# Recognizing a Four Helix Bundle Protein from Campylobacterota

A binder for this site must solve two chemical problems with one surface. The target, a four helix bundle protein from Campylobacterota, presents aromatic and aliphatic side chains at one end of a helical face and a charged, arginine-rich rim at the other. Nonpolar groups gain from being covered, whereas charges need either water or a partner.

Target sequence: MYENLPIFRKAMQLNVTIEEAVRGFSRYHKYSIGMELRQKARAVIYAIYKVYFATDKEQALGALRDCAEELKIIIYLAQELKALRDFKQFELVSQMARELARQSQGWLRSQSSHPSRQG

The starting design is a 68-residue minibinder with two helices joined by a loop.

Starting sequence: DDEIFVEFFKDMQEVFAKLDKAIEEDDDEGAEEYIEELKELMKEFLEAMEEEEAEEEEEEKKKKKKKS

Folding the sequences together gives this model.
Amino acid sequence: MYENLPIFRKAMQLNVTIEEAVRGFSRYHKYSIGMELRQKARAVIYAIYKVYFATDKEQALGALRDCAEELKIIIYLAQELKALRDFKQFELVSQMARELARQSQGWLRSQSSHPSRQG
Amino acid sequence: DDEIFVEFFKDMQEVFAKLDKAIEEDDDEGAEEYIEELKELMKEFLEAMEEEEAEEEEEEKKKKKKKS
Repeated sequence: MYENLPIFRKAMQLNVTIEEAVRGFSRYHKYSIGMELRQKARAVIYAIYKVYFATDKEQALGALRDCAEELKIIIYLAQELKALRDFKQFELVSQMARELARQSQGWLRSQSSHPSRQG
Repeated sequence: DDEIFVEFFKDMQEVFAKLDKAIEEDDDEGAEEYIEELKELMKEFLEAMEEEEAEEEEEEKKKKKKKS
């Protein structure tokens, strides 16, 4: 649990930052790319939670890694669609998502080296 | 520990549901309020986990000295 605390922190910070950013989206973007952003950011948090209780940790960590990679893509799309109009906000969420993805990949590699570890 | 995790996730999901409703109703003031509630919930959870990590670290240092 505690070796995964940094990834929880990053995922939660990113989730809040995305929720605040989407409040500022146009009405059209709020219900399109904004909804995808909010849902994917939550899916990352849920994926971390599922790793904690998973019987097959490697499969759960693979799902987490995939969620984190997808979130990076959706953030990029939000920038391309001009939904993330604040340049500083885009840089912040993008940096957080890259760090999250890096941590998720590191966790997956660690589990693949020592499978079936609980806790 | 497990119970802290389970309770946090239950509370977080309830806040997400309120936030979704506020956004659907175009209630920006409500959305702001629920985002603040979410931030407090996450802060409390992370602080609780950090305190447990610090306590476990001190116990492990003591156990290295007294391990049998």

All structures and outcomes here are computed predictions, untested by experiment. Each mutant is made from the best design so far and compared with it.

## The aromatic patch and the charged rim

The first mutant is F9M+I23F, both in the binder's first helix. F9 lies against the target's F8, I45, Y46 and Y49, while I23 touches target R38 and hydrogen bonds to the backbone at Y31. The predicted outcome for engagement of the target is an improvement. Methionine keeps I45, Y46 and Y49, and the new ring adds target V22 and R23. Flexibility at one site or wider coverage at the other may explain the gain. Both substitutions are carried forward.

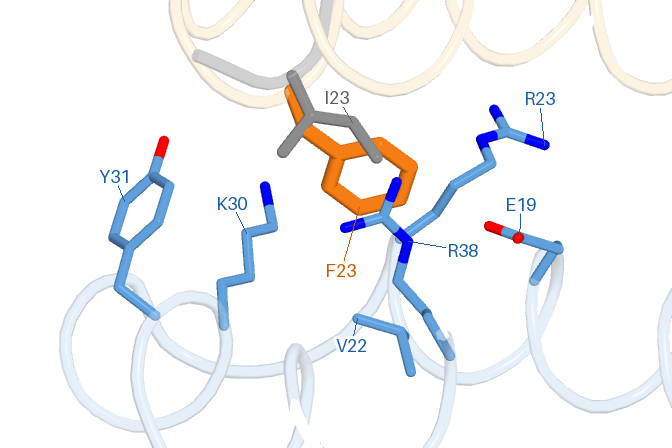
I23F near target V22, R23, Y31 and R38, with the old side chain gray, the new one orange and target residues blue. These views use one predicted model apiece and draw its polar contacts as dashes; the text goes by what most predictions agree on, which may be fewer bonds.

L46F+E52A alters the second helix, where L46 meets target L5, R9 and M12, and E52 by now has no lasting contact. Predicted affinity improves. F46 keeps L5 and R9 and exchanges M12 for target F8, while A52 makes no steady contact. A new aromatic pairing is a plausible cause, although alanine also favors helices and removes a charge. Both are kept, and this becomes the best design so far.

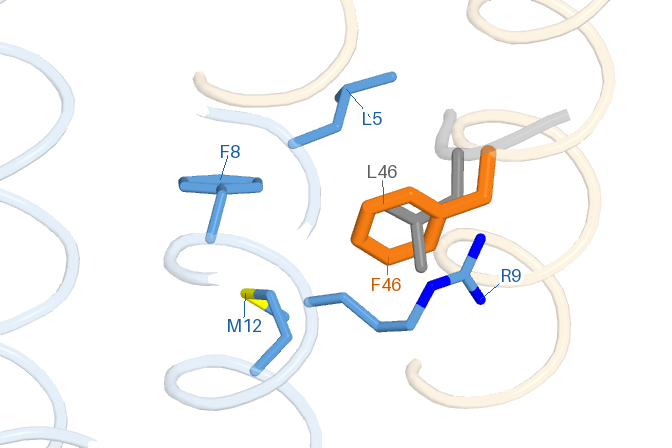
L46F with target L5, F8, R9 and M12.

In M9W+E32Q, the outgoing methionine contacts target F8, I45, Y46 and Y49, and E32 forms a salt bridge with target R23. Carrying these substitutions, the binder is predicted to bind about as well as the best design so far. Tryptophan reaches the same residues, and glutamine rests against R23 without the charge pairing. The patch apparently has room for a large ring. Neither substitution is kept.

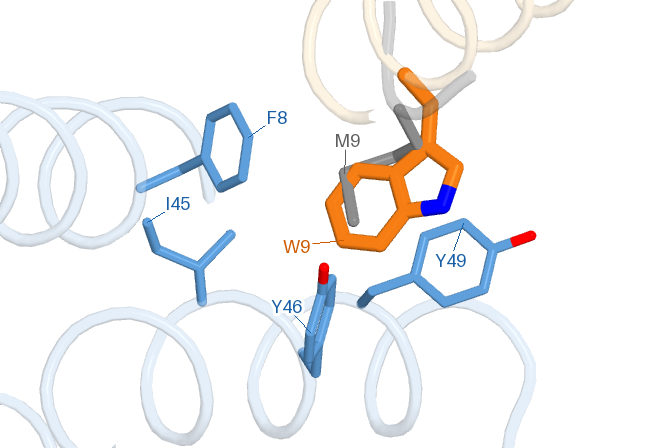
M9W with target F8, I45, Y46 and Y49.

Q13V+F23Q replaces a glutamine that touches target Y46 and the ring lying among target V22, R23, K30 and R38. The computed outcome is essentially no change, and the pair is set aside. Valine only grazes Y46, while Q23 hydrogen bonds to R38 and the K30 backbone and retains the backbone bond with Y31. At this polar rim, hydrogen bonds may substitute for nonpolar contact.

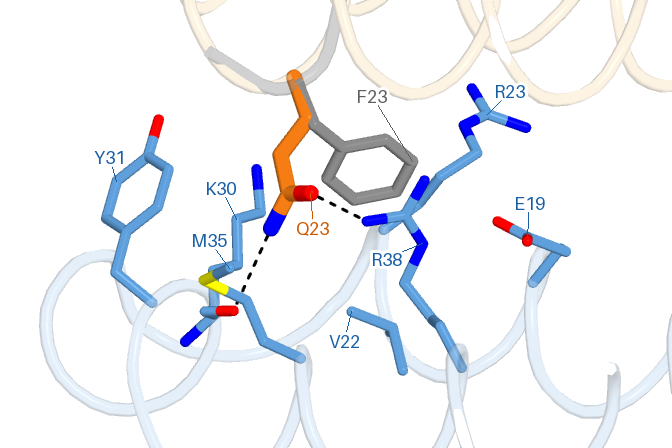
F23Q with target V22, R23, K30, Y31 and R38.

## The flanks of the first helix

F5Y+L19E changes a ring that sits among target M1, F8, Y49 and Y52, and a leucine that lies against target E19. Predicted affinity worsens. Tyrosine hydrogen bonds to target N4 but loses M1. The new glutamate pairs with target R42, yet also approaches the like charge of target E19. Repulsion, or the cost of taking a hydroxyl out of water, could outweigh the added bonds. The mutant is dropped.

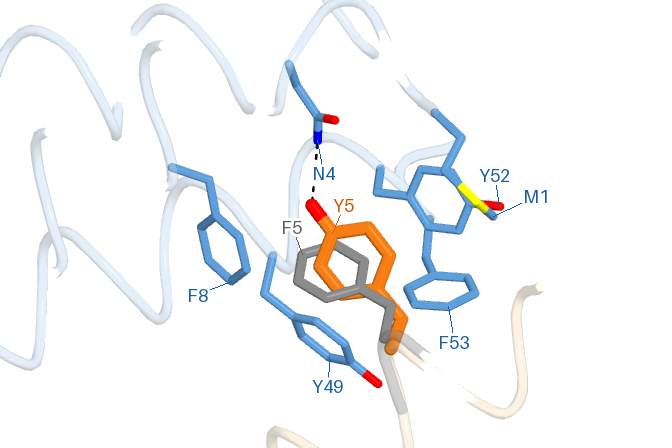
F5Y with target M1, N4, F8, Y49 and Y52.

F5V+L19F replaces the same two residues, the ring beside target M1 and F8 and the leucine beside target E19. This binder is predicted to bind far worse than the best design so far and is discarded. Valine touches target Y49, Y52 and F53 but misses M1 and F8, and F19 finds no new partner. Binder positions 8, 9 and 12 also lose contacts, suggesting a disturbed nonpolar center, for which either substitution could be responsible.

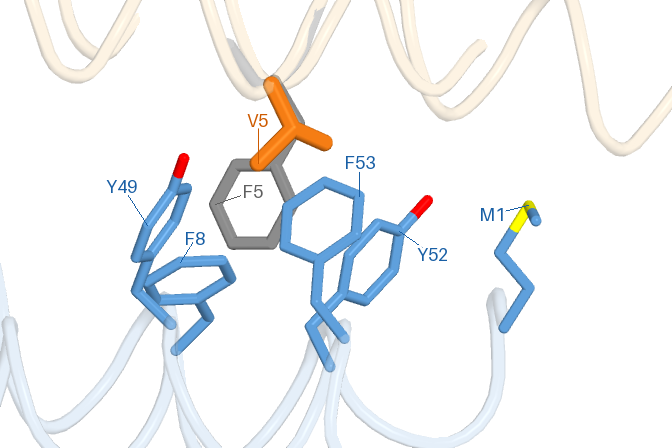
F5V with target M1, F8, Y49, Y52 and F53.

## Around the loop

D26E+M42A alters the loop aspartate that pairs with target R27 and K30, and a second-helix methionine that covers target M12, Q13 and V16. The predicted outcome is little change, so neither is adopted. Glutamate retains the bridge to R27 alone, and alanine just brushes M12. Binder F46 now reaches target M12, which may partly compensate for the missing methionine.

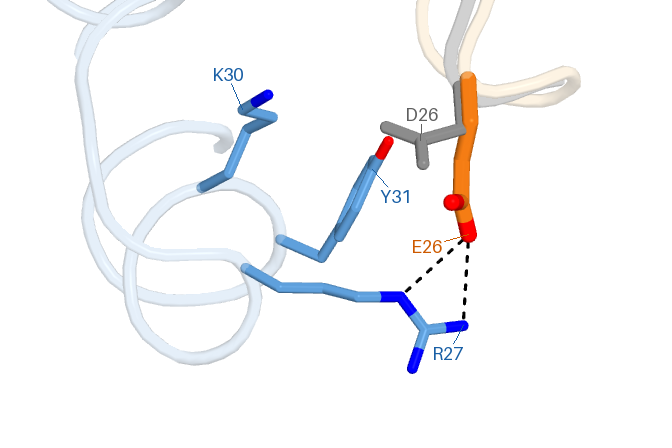
D26E with target R27, K30 and Y31.

F23Y+A31V modifies both sides of the loop, where F23 spans target V22, R23, K30 and R38, and A31 touches R23. Expected affinity is maintained. Tyrosine lies against K30, Y31 and R38, giving up V22 and R23, while valine keeps alanine's contact. The rim seems to accept more than one arrangement of a ring. The best design so far stands.

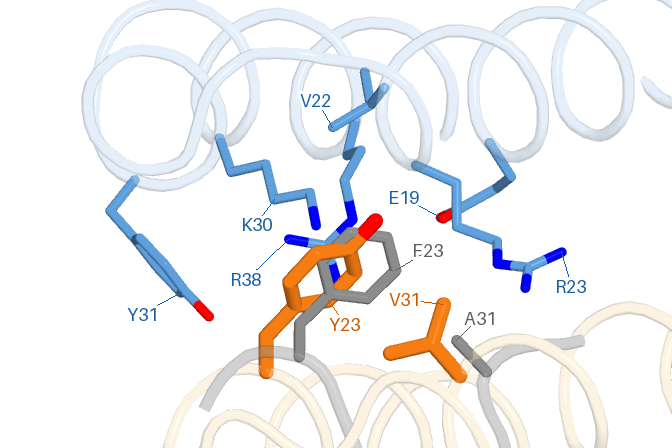
F23Y and A31V with target V22, R23, K30, Y31 and R38.

F23I+K66G returns that same rim position to isoleucine and replaces a lysine near the binder's end that has no steady target contact. The mutant is predicted to bind much like the best design so far and is not retained. I23 touches target K30 and R38, and glycine adds no contact. The backbone bond with Y31 survives in every variant at position 23, which may explain the tolerance. The result also hints that the first mutant's gain owes more to F9M, although the backgrounds differ.

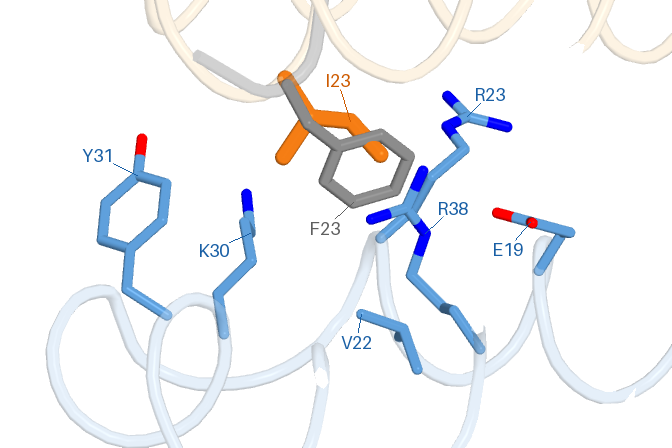
F23I with target V22, R23, K30, Y31 and R38.

## The middle of the helical face

In F8V+E50L, the binder's F8 starts against the target's F8 and M12, and E50 is paired with target R9. The predicted outcome for engagement is a loss. Neither replacement holds a steady contact: valine is presumably too short, and leucine cannot form a salt bridge. The cost of each loss cannot be separated, and both substitutions are left behind.

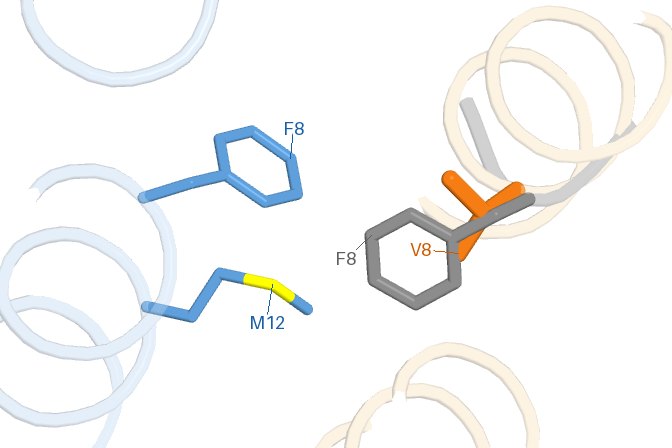
F8V with target F8 and M12.

M12A+D20Y replaces the binder methionine lying against target M12, I45 and Y46, and the aspartate that bridges target R38 and R42. Computed affinity worsens, and the pair is dropped. Alanine has no persistent partner, and tyrosine makes only glancing contact with R38. A gap in the nonpolar center and the loss of a countercharge for the arginines are both likely penalties.

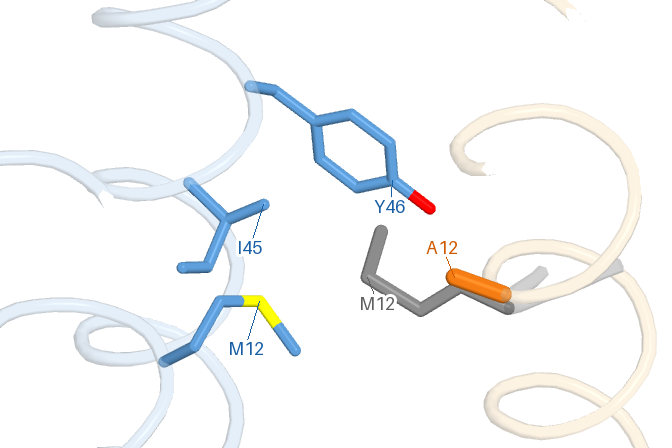
M12A with target M12, I45 and Y46.

F5Y+F45A changes a ring on each helix: F5 among target M1, F8, Y49 and Y52, and F45 against target L5 and F8. Carrying both, the binder is expected to bind worse than the best design so far, which stays in place. Tyrosine again trades M1 for a hydrogen bond to N4, and alanine loses hold of the target. Both mutants containing F5Y fare worse, casting suspicion on the hydroxyl, but removing the F45 ring could suffice here.

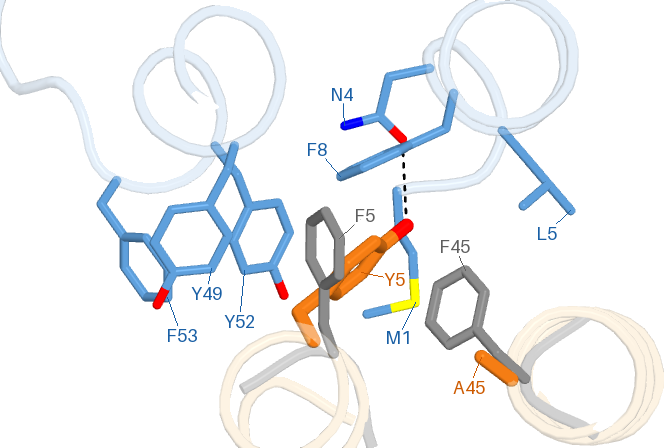
F5Y and F45A with target M1, N4, L5, F8, Y49 and Y52.

F16E+K39N replaces a ring that lies against target N15 and R42, and a lysine that touches target V16 and pairs with E20. The predicted outcome is a large loss, and the mutant is discarded. The complex cannot be modelled with confidence, so no new contacts can be assigned. Placing a charge where a central ring sat while removing a salt bridge could plausibly unsettle the interface.

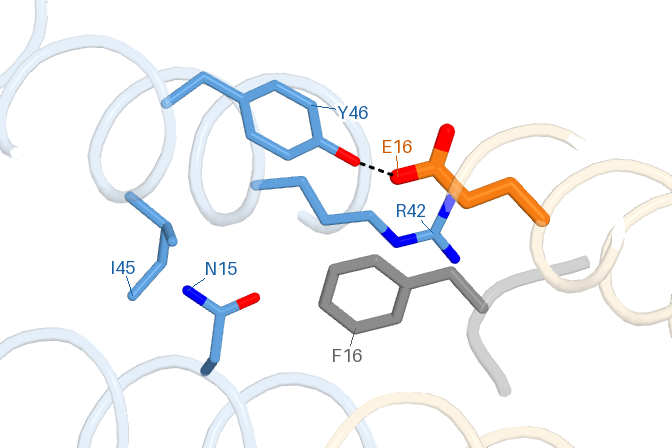
F16E with target N15, R42, I45 and Y46.

## Position 9, the loop and the second helix

M9T+D26I changes the methionine among target F8, I45, Y46 and Y49, and the aspartate paired with target R27 and K30. Predicted affinity falls sharply. Threonine reaches only Y49, and isoleucine touches R27 without balancing its charge. A short side chain probably leaves the aromatic patch underfilled, and the lost loop bridges may add to the cost. Neither is kept.

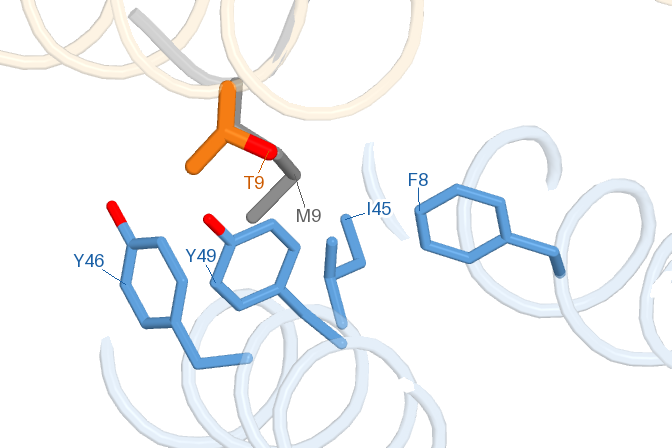
M9T with target F8, I45, Y46 and Y49.

M9E+L38Q replaces that methionine in the aromatic patch and a leucine covering target M12 and V16. The binder is predicted to bind worse than the best design so far, and the pair is rejected. Glutamate touches and hydrogen bonds to Y49 but loses the rest of the patch. Glutamine keeps V16 and bonds to target N15. These polar interactions apparently do not repay the lost nonpolar contact.

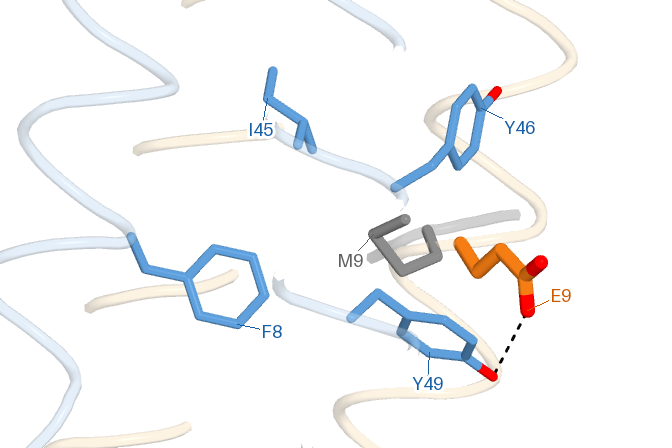
M9E with target F8, I45, Y46 and Y49.

M9D+E32D puts aspartate in place of both the methionine reaching target F8, I45, Y46 and Y49 and the glutamate paired with target R23. The computed outcome is a large loss, so neither is carried forward. D32 preserves the salt bridge, whereas D9 touches only Y49. Position 9 is the likelier cause, since aspartate is short, charged and poorly suited to a helix.

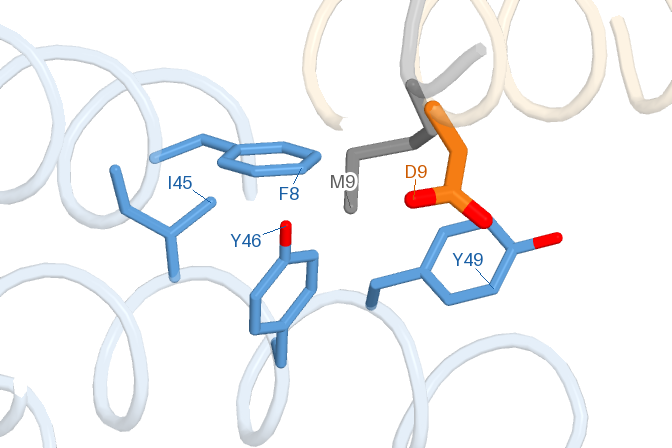
M9D with target F8, I45, Y46 and Y49.

E32A+E53R removes the glutamate bridging to target R23 and reverses the charge of one resting against target Y2. Predicted affinity is maintained, and the best design so far is unchanged. Alanine scarcely reaches R23, arginine still contacts Y2, and the bridge between binder E50 and target R9 disappears. These peripheral charge pairs appear dispensable, perhaps because water competes for them.

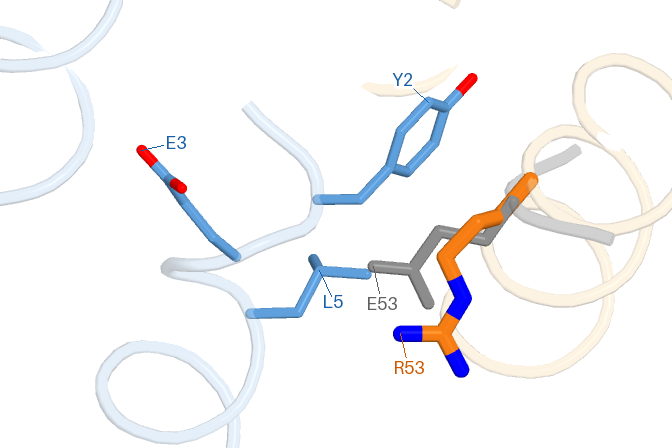
E53R with target Y2, E3 and L5.

M9L+L19F replaces the methionine spanning target F8, I45, Y46 and Y49, and the leucine beside target E19. This binder is predicted to bind far worse than the best design so far and is not kept. L9 touches only Y49, so nonpolar character alone may not supply the necessary reach. F19 adds target R38, but binder F23 loses R23. Because both mutants containing L19F fare far worse, the ring at 19 is also suspect.

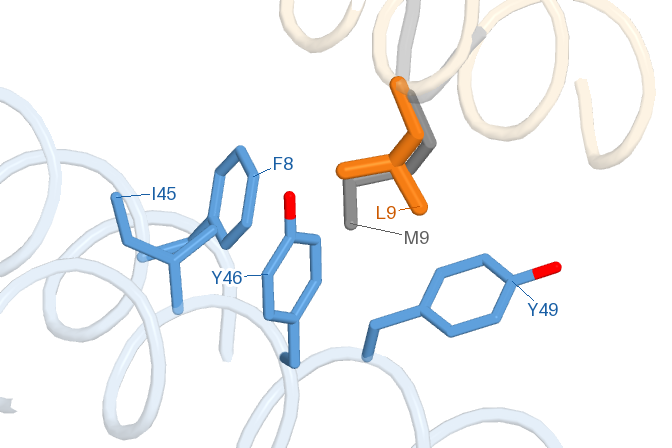
M9L with target F8, I45, Y46 and Y49.

## What the target asks of a binder

The best design overall is the second mutant, which carries F9M+I23F+L46F+E52A relative to the start. It is predicted to bind better than the starting design, with a confidently modelled interface.

Final sequence: DDEIFVEFMKDMQEVFAKLDKAFEEDDDEGAEEYIEELKELMKEFFEAMEEAEAEEEEEEKKKKKKKS

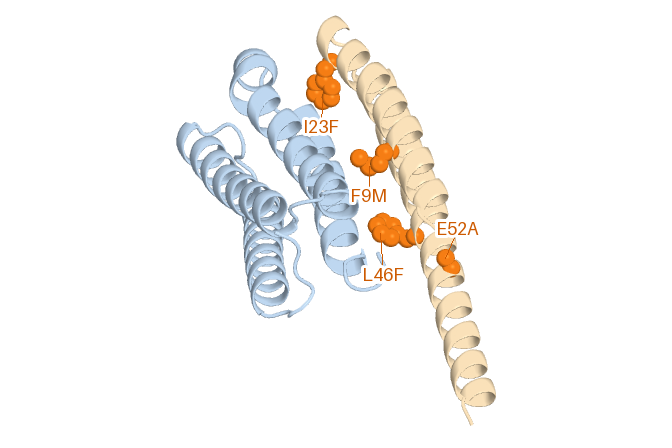
The final complex, with the target pale blue, the binder pale orange and side chains that differ from the start as orange spheres.

The predictions favor broad nonpolar coverage of the target's L5, F8, M12, I45, Y46 and Y49. Binder F5, F8, M9, M12, F45 and F46 supply it, with F16 and L38 continuing the surface toward the rim. Position 9 appears to need reach, which methionine or tryptophan provides. Since substitutions come in pairs, each single-position preference remains an inference.

At the rim, the predictions favor retaining binder D20 opposite target R38 and R42, an acidic residue at 26 opposite R27, and K39 opposite E20. Position 23 accepts aromatic, aliphatic or amide side chains that preserve the backbone bond with target Y31, and positions 13, 31, 32, 42 and 53 also tolerate change.

The predictions argue against shortening the nonpolar residues at 5, 8, 12 and 45, adding a hydroxyl at 5, placing leucine or short or acidic residues at 9, making 16 or 38 polar, and replacing L19 with an acid or a ring. In these models, an added hydrogen bond does not make up for lost coverage of the nonpolar center.